# Reading one protein surface, one substitution at a time

The surface covered here is a greasy patch edged with charge. Part of it is a proline-rich loop with an exposed phenylalanine, and part is a run of leucines, with acidic and basic residues scattered around both. It belongs to a LytR/CpsA/Psr regulator C-terminal domain-containing protein from Gemmatimonadota. The binder is a small helical protein of 93 residues.

Target sequence: MRRVALAVITLAVGAAGVWWTWQRLAADQSEFPIPGEGDHVAVEVLNATGIDGLARAITRQLRHRGIDVVYFGTAPTDTLQTTIIAVRGADTAVAGRVRDALGVGRIVIDQDPRLLLDASVLLGRDAAPTGHFSP

Starting binder sequence: QSEEERSRVFREAFEILVAAAGTPLSYTQKVNLRYIISRIIWGDKPSPKFMEFYRENKNLSPEEFKKKFRAFLKENASPKWVEALDKIFGELQ

This is the structural model for those sequences.
Amino acid sequence: MRRVALAVITLAVGAAGVWWTWQRLAADQSEFPIPGEGDHVAVEVLNATGIDGLARAITRQLRHRGIDVVYFGTAPTDTLQTTIIAVRGADTAVAGRVRDALGVGRIVIDQDPRLLLDASVLLGRDAAPTGHFSP
Amino acid sequence: QSEEERSRVFREAFEILVAAAGTPLSYTQKVNLRYIISRIIWGDKPSPKFMEFYRENKNLSPEEFKKKFRAFLKENASPKWVEALDKIFGELQ
């Protein structure tokens, strides 16, 4: 009798602990989305070309296609010819969506699970329009 | 709240918090800090309160701004936001 009652109490405490953890994870997901979970795609866009305004223009393009560009700025180099889409997060399929939205880019795997980011887009000159460009 | 104002506040808040670190932040720390600020500014619930918070506190020293920002997250967001911030600044045990 006492061993069965203790087992029931232990099971109930364990179930409550799992339920509590699940409730907190669910709440955290809705207010602090983890990149690559659900429908959220978070990227950064870095200009590696030296072409003024390119990162801003590409950011506008990607945002129109439902990609969350969290940051756009300048890369450490300015001589990149071929755009690179680096997979940062666990979901490697996300890079294909980014490439489809961008229209160019070579996908590389460079994951870091510490990053709150699905991909980094390093813009090369192949991402620049061939005609008119207004920053 | 115009999009131009949100973008300016994003950049300015990021620079204040970077300065509050006292040492250079790594690439990973900067990425994650940008993510936190971005979700606050463009999020539905915390965004209007954050814009007011920023206007009231932007002239504090970086260290004081960071302390107030952490308190803002604690009061207006889930514990996961505070944990993410503390992890960036190396204060999480």

All structures and binding effects here were computed, not measured, and however plausible, they remain predictions. Whether any of these designs really binds is unknown.

In the starting model, the binder's helix 2 did most of the work. Its Y27, T28, V31 and N32 lay along the target's E44, D112 and R114 to L117, while its Y35 sat among the target's F32, P33, P35, V70 and L116. Binder R39 paired with the target's D68. Helix 5 covered the target's F32 with K80, W81 and A84, and helix 1 placed F10 against the target's Y71. Each candidate below changed the best design so far, called the baseline.

1. The first candidate carried the substitution G43S, in the loop after helix 2. G43 had made no lasting contact with the target. Binding strength for the G43S variant was predicted to be lower than for the baseline, which stayed unchanged. S43 found no partner either, but the binder settled differently: P46 reached the target's F32, K80 moved from F32 to I34, and Y35 and A84 let go of F32. That thinner cover over F32 may explain the loss.

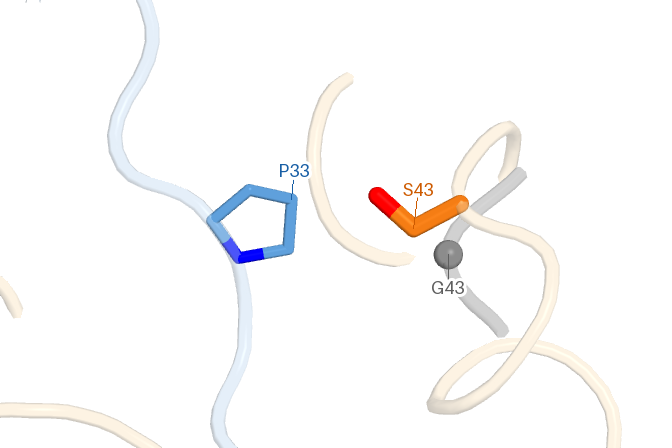
Close-up of the target bound by the G43S variant, with the old side chain gray, the new one orange and the target's P33 blue. Throughout, dashed lines are the polar contacts of just the one model drawn; the text follows the consensus of the predictions, so the two can differ.

2. The next substitution was Y35F, in the middle of the interface on helix 2. Y35 touched the target's F32, P35, V70 and L116, and its side chain hydrogen-bonded to the backbone of P33. Per the model, Y35F probably lowers affinity for the target, so the baseline was kept. F35 still lay against P35, V70 and L116 but lost F32 and the hydrogen bond. Nearby, R39 gained contact with F32 while K80 and A84 lost it. The likely reason is that phenylalanine has no hydroxyl with which to make that bond.

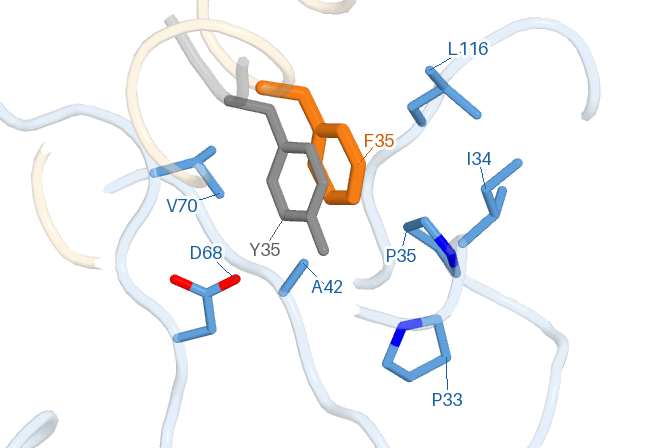
Close-up of the target bound by the Y35F variant, with P33, I34, P35, A42, D68, V70 and L116 of the target drawn.

3. This candidate tested Y27R on helix 2. Y27 hydrogen-bonded to the target's E44 and rested against both E44 and L115. Computed against the baseline, Y27R came out strongly negative for binding, and it was dropped. The model could not place the binder with confidence, so there were no new contacts to read. Arginine's charge is opposite to that of E44, so charge alone does not explain the result.

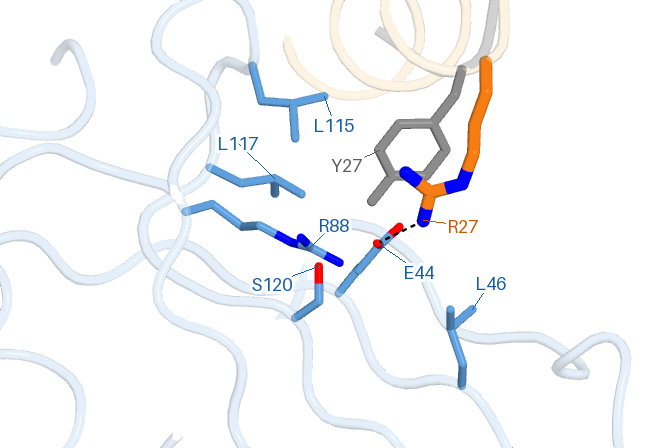
Close-up of the target bound by the Y27R variant, with E44, L46, R88, L115, L117 and S120 of the target drawn.

4. Here the substitution was R34E, which reversed the charge of a helix 2 residue lying against the target's Y71. R34E was predicted to weaken binding greatly, and the baseline stood. Again no trustworthy placement emerged. Glutamate is shorter as well as oppositely charged, so it may not have replaced arginine's cover over Y71.

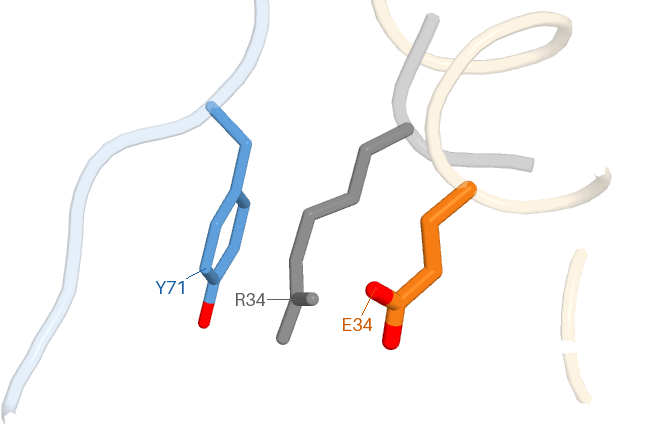
Close-up of the target bound by the R34E variant, with the target's Y71 drawn.

5. Three substitutions came together: R34K, Y35F and M51L. R34 covered the target's Y71, Y35 held the contacts described above, and M51, on helix 3, had no lasting contact with the target. The binder bearing all three was predicted to underperform the baseline by a wide margin, and none was carried forward. Its placement was too uncertain to interpret. Y35F alone had cost less, but nothing here separates R34K from M51L.

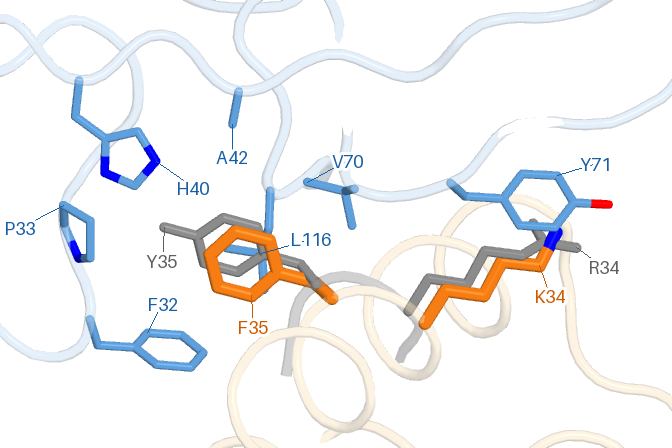
Close-up of the target bound by the variant with R34K and Y35F, with F32, P33, H40, A42, V70, Y71 and L116 of the target drawn.

6. R34A cut the same arginine back to a methyl group, removing most of what had lain against the target's Y71. Binding strength for the R34A variant was predicted to be far lower than for the baseline, which was retained. No reliable contacts could be read. Alanine is probably too small to cover Y71 as arginine did.

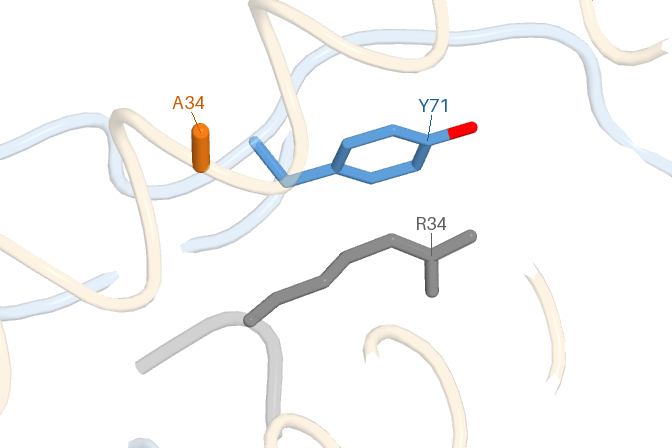
Close-up of the R34A variant laid onto the earlier design's pose, with the target's Y71 drawn.

7. Y35A removed the whole ring from the residue that touched the target's F32, P35, V70 and L116 and bonded to the backbone of P33. Per the model, Y35A probably lowers affinity for the target, and by a large amount, so it was set aside. The binder moved, and A35 kept only P35. S38 gained a hydrogen bond to the backbone of V70, but K80 and A84 lost F32. Alanine is likely too small to fill the space the ring had occupied.

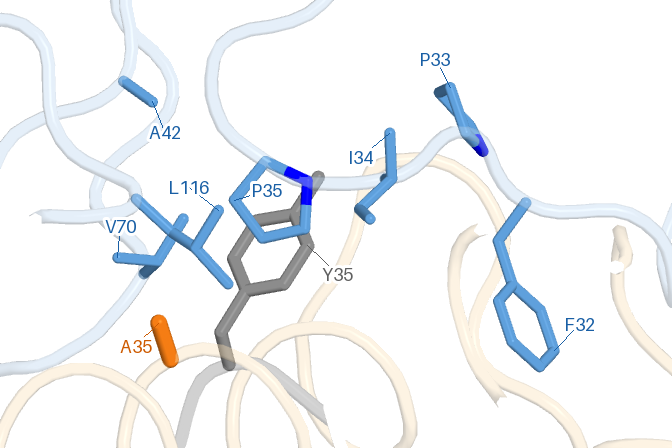
Close-up of the target bound by the Y35A variant, with F32, P33, I34, P35, A42, V70 and L116 of the target drawn.

8. N32Q kept the amide group but lengthened the side chain. N32 had hydrogen-bonded to the backbone of the target's R114 and L116 while resting against L115 and L116. Computed against the baseline, N32Q was heavily negative for binding, and N32 was restored. The model gave no dependable placement. Since the chemistry is so similar, the extra length is the likeliest culprit.

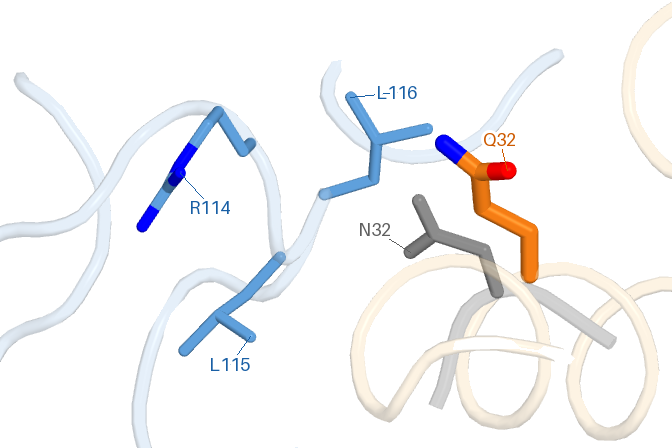
Close-up of the target bound by the N32Q variant, with R114, L115 and L116 of the target drawn.

9. S7D placed an acid on helix 1, where S7 had no lasting contact with the target. S7D was predicted to improve binding and became part of the baseline. D7 formed a salt bridge with the target's R63. R11 now touched F72 and hydrogen-bonded to its backbone, and W42 came to rest against R63. The attraction between D7 and R63 probably contributed.

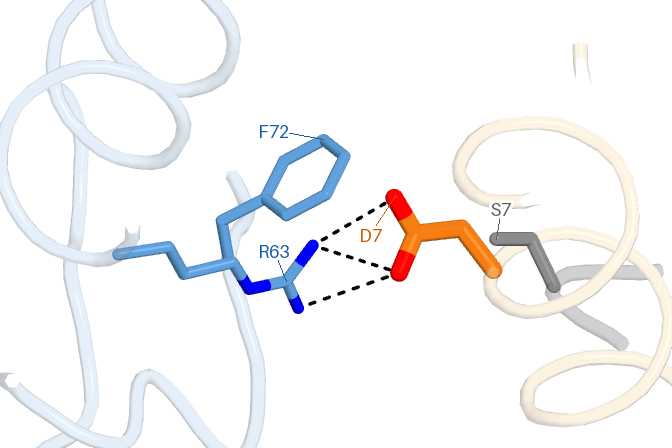
Close-up of the target bound by the S7D variant, with R63 and F72 of the target drawn.

10. W42R, G43S and D44S were made together where helix 2 runs into its loop. W42 lay against the target's R63, while G43 and D44 had no lasting contacts. The binder bearing all three was predicted to outperform the baseline, and all three were carried forward with S7D. S43 touched the target's E31 and hydrogen-bonded to both its side chain and its backbone. S44 bonded to E31 through its own backbone and its side chain. These bonds may have helped, whereas R42 near R63 put two positive charges close together. The shares cannot be separated, and G43S alone had lost on the starting design.

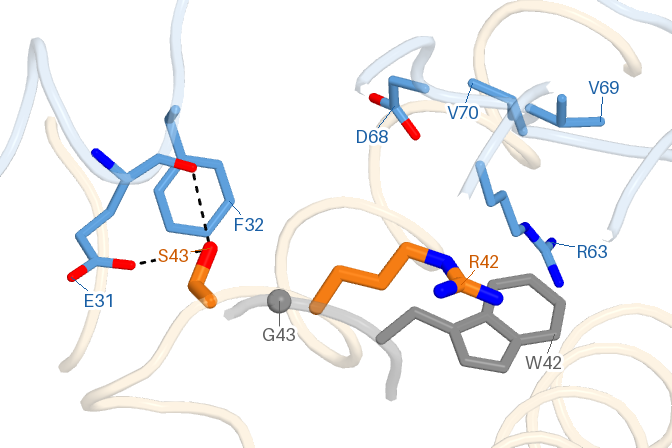
Close-up of the target bound by the variant with W42R and G43S, with E31, F32, R63, D68, V69 and V70 of the target drawn.

11. R34A was tried again, now on the improved baseline, where R34 still covered the target's Y71. Binding strength for this R34A variant was predicted to be lower than for the baseline, so R34 stayed. This time the binder could be placed. A34 only grazed V70 and Y71, and R39 gained P33. Y35 lost a hydrogen bond to H40, S44 lost one to E31, and W81 lost I34. The smaller side chain again seems a poor cover for Y71.

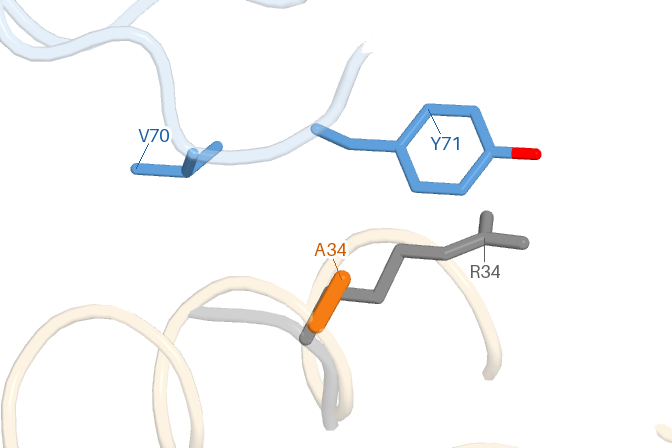
Close-up of the target bound by the second R34A variant, with V70 and Y71 of the target drawn.

12. V31M enlarged a helix 2 residue that nestled against the target's L115 and L117. Per the model, V31M probably lowers affinity for the target substantially, and it was not kept. Yet M31 touched E44 and Y71 as well as both leucines, Y27 gained contact with E44, and R39 gained P33. Only D7's contact with F72 disappeared. The contacts do not explain so large a loss.

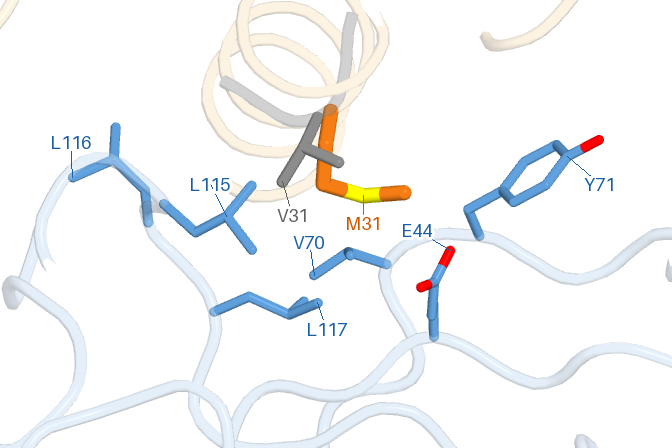
Close-up of the target bound by the V31M variant, with E44, V70, Y71, L115, L116 and L117 of the target drawn.

13. K45N changed a loop residue that brushed the target's E31. Computed against the baseline, K45N was negative for binding, and K45 was retained. N45 had no lasting contact. R39 gained P33, but Y35 lost its bond to H40, S43 its bond to the backbone of E31, and W81 its contact with I34. Removing a positive charge near acidic E31 may have contributed.

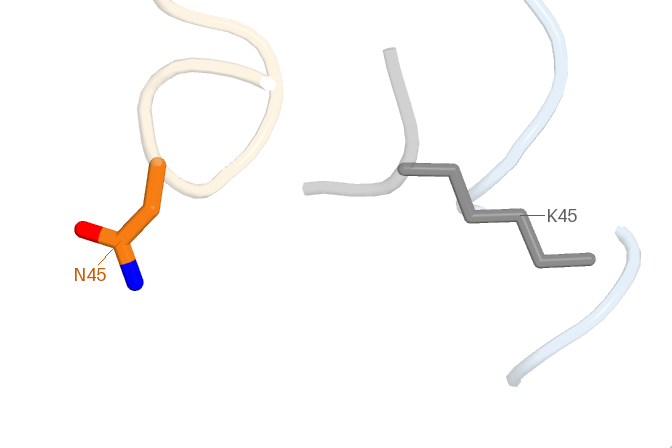
Close-up of K45N with the old binder laid onto the new pose; no target residue is close enough to be drawn.

14. Q1M, T28V and R34A were combined. Q1 had no lasting contact, T28 touched the target's R114 and L115, and R34 covered Y71. The trio was predicted to weaken binding, and the baseline was unchanged. M1 stayed idle, V28 kept both of T28's contacts, and A34 only skimmed V70 and Y71. Y27 gained E44, but Y35 lost its bond to the backbone of P33, R39 lost F32, and S43 lost its bond to the backbone of E31. R34A alone had also lost, so this result says little about the other two.

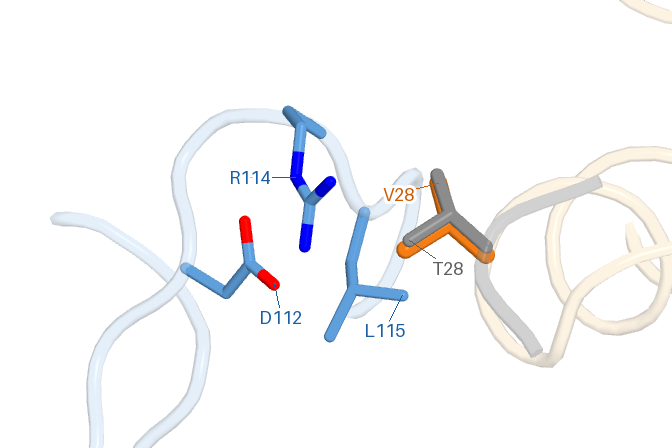
Close-up of the target bound by the variant with T28V, with D112, R114 and L115 of the target drawn.

15. This candidate joined E3S, R11H and Y35F. E3 formed a salt bridge with the target's R63, and R11 touched F72 and bonded to its backbone. Y35 bonded to H40 and the backbone of P33 and touched P35, A42, V70 and L116. The binder bearing all three was predicted to underperform the baseline badly, and none was adopted. S3 hardly met R63, H11 moved to Y71, and F35 kept only P35, A42 and L116. P46 gained E31, while S44 lost a bond to it and W81 lost I34. Losing the charge pair and the tyrosine's bonds together may explain the drop, but their shares are unknown.

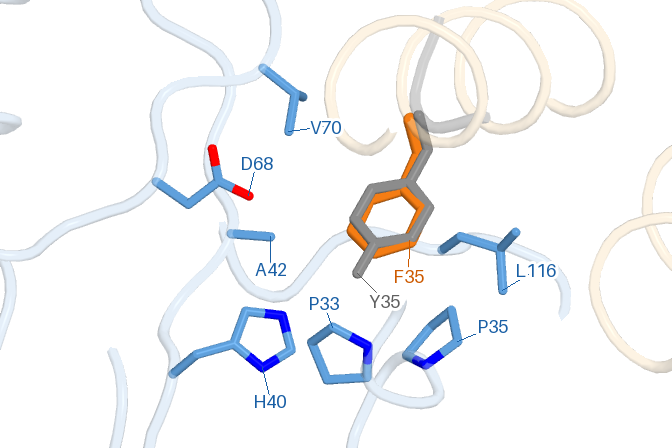
Close-up of the target bound by the variant with Y35F, with P33, P35, H40, A42, D68, V70 and L116 of the target drawn.

16. W81A trimmed a large helix 5 ring that rested against the target's F32 and I34. Binding strength for the W81A variant was predicted to be about level with the baseline, and W81 was kept. A81 still touched F32, which Y35 and I36 now reached too, and R39 gained P33. I40 lost F32, Y35 lost its bond to H40, and S43 lost its bond to the backbone of E31. The new neighbors around F32 may have made up for the missing ring.

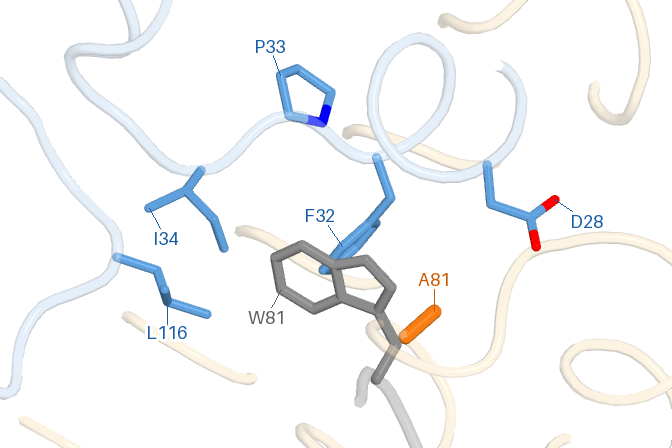
Close-up of the target bound by the W81A variant, with D28, F32, P33, I34 and L116 of the target drawn.

17. Y35W exchanged one aromatic residue for a bulkier one, at the position that bonded to the target's H40 and the backbone of P33. Per the model, Y35W probably lowers affinity for the target by a large amount, so Y35 stayed. W35 touched only P35 and L116, losing A42, V70 and both bonds. R39 also lost F32, and W81 lost I34. Tryptophan's greater bulk probably suited this spot poorly.

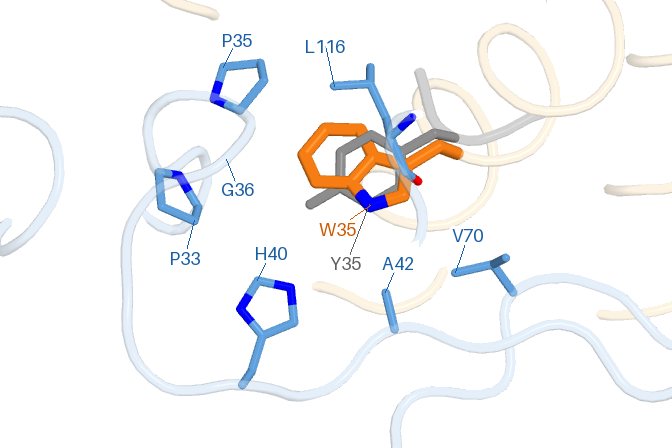
Close-up of the target bound by the Y35W variant, with P33, P35, G36, H40, A42, V70 and L116 of the target drawn.

The best design overall therefore carried S7D, W42R, G43S and D44S, and was predicted to bind far better than the starting design.

Final binder sequence: QSEEERDRVFREAFEILVAAAGTPLSYTQKVNLRYIISRIIRSSKPSPKFMEFYRENKNLSPEEFKKKFRAFLKENASPKWVEALDKIFGELQ

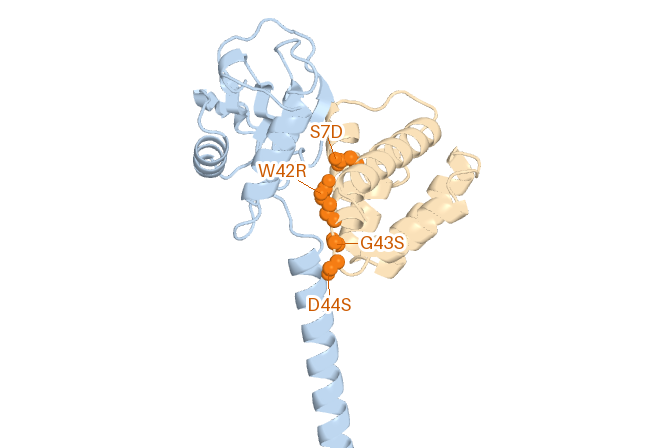
The whole final complex, with the target pale blue, the binder pale orange, and the side chains that differ from the start shown as orange spheres.

What does this target want from a binder? The predictions favor a helix 2 that keeps its shape and polarity. Position 35 should stay tyrosine, a ring with a hydroxyl, among the target's P35, V70 and L116: phenylalanine, alanine and tryptophan each lost when tried alone. Position 34 favors arginine over the target's Y71. Alanine lost on two baselines and glutamate on one, while lysine was tested only in company. Position 32 favors the short amide of asparagine, 31 the compact valine beside the leucines, and 27 tyrosine near E44.

Around the edges, the predictions favor matching charge and polarity. An acid at position 7 suits the target's R63. E3 pairs with R63 too, though it was changed only alongside other residues. Serines at 43 and 44 can bond to the target's E31, but their benefit was seen only together with R42, and K45 nearby is better kept than changed to asparagine. Position 81 looks more forgiving, since alanine did about as well as tryptophan there.

The things to avoid are shrinking R34 or Y35, lengthening N32, enlarging V31, and assuming that an added contact or an opposite charge will be enough by itself.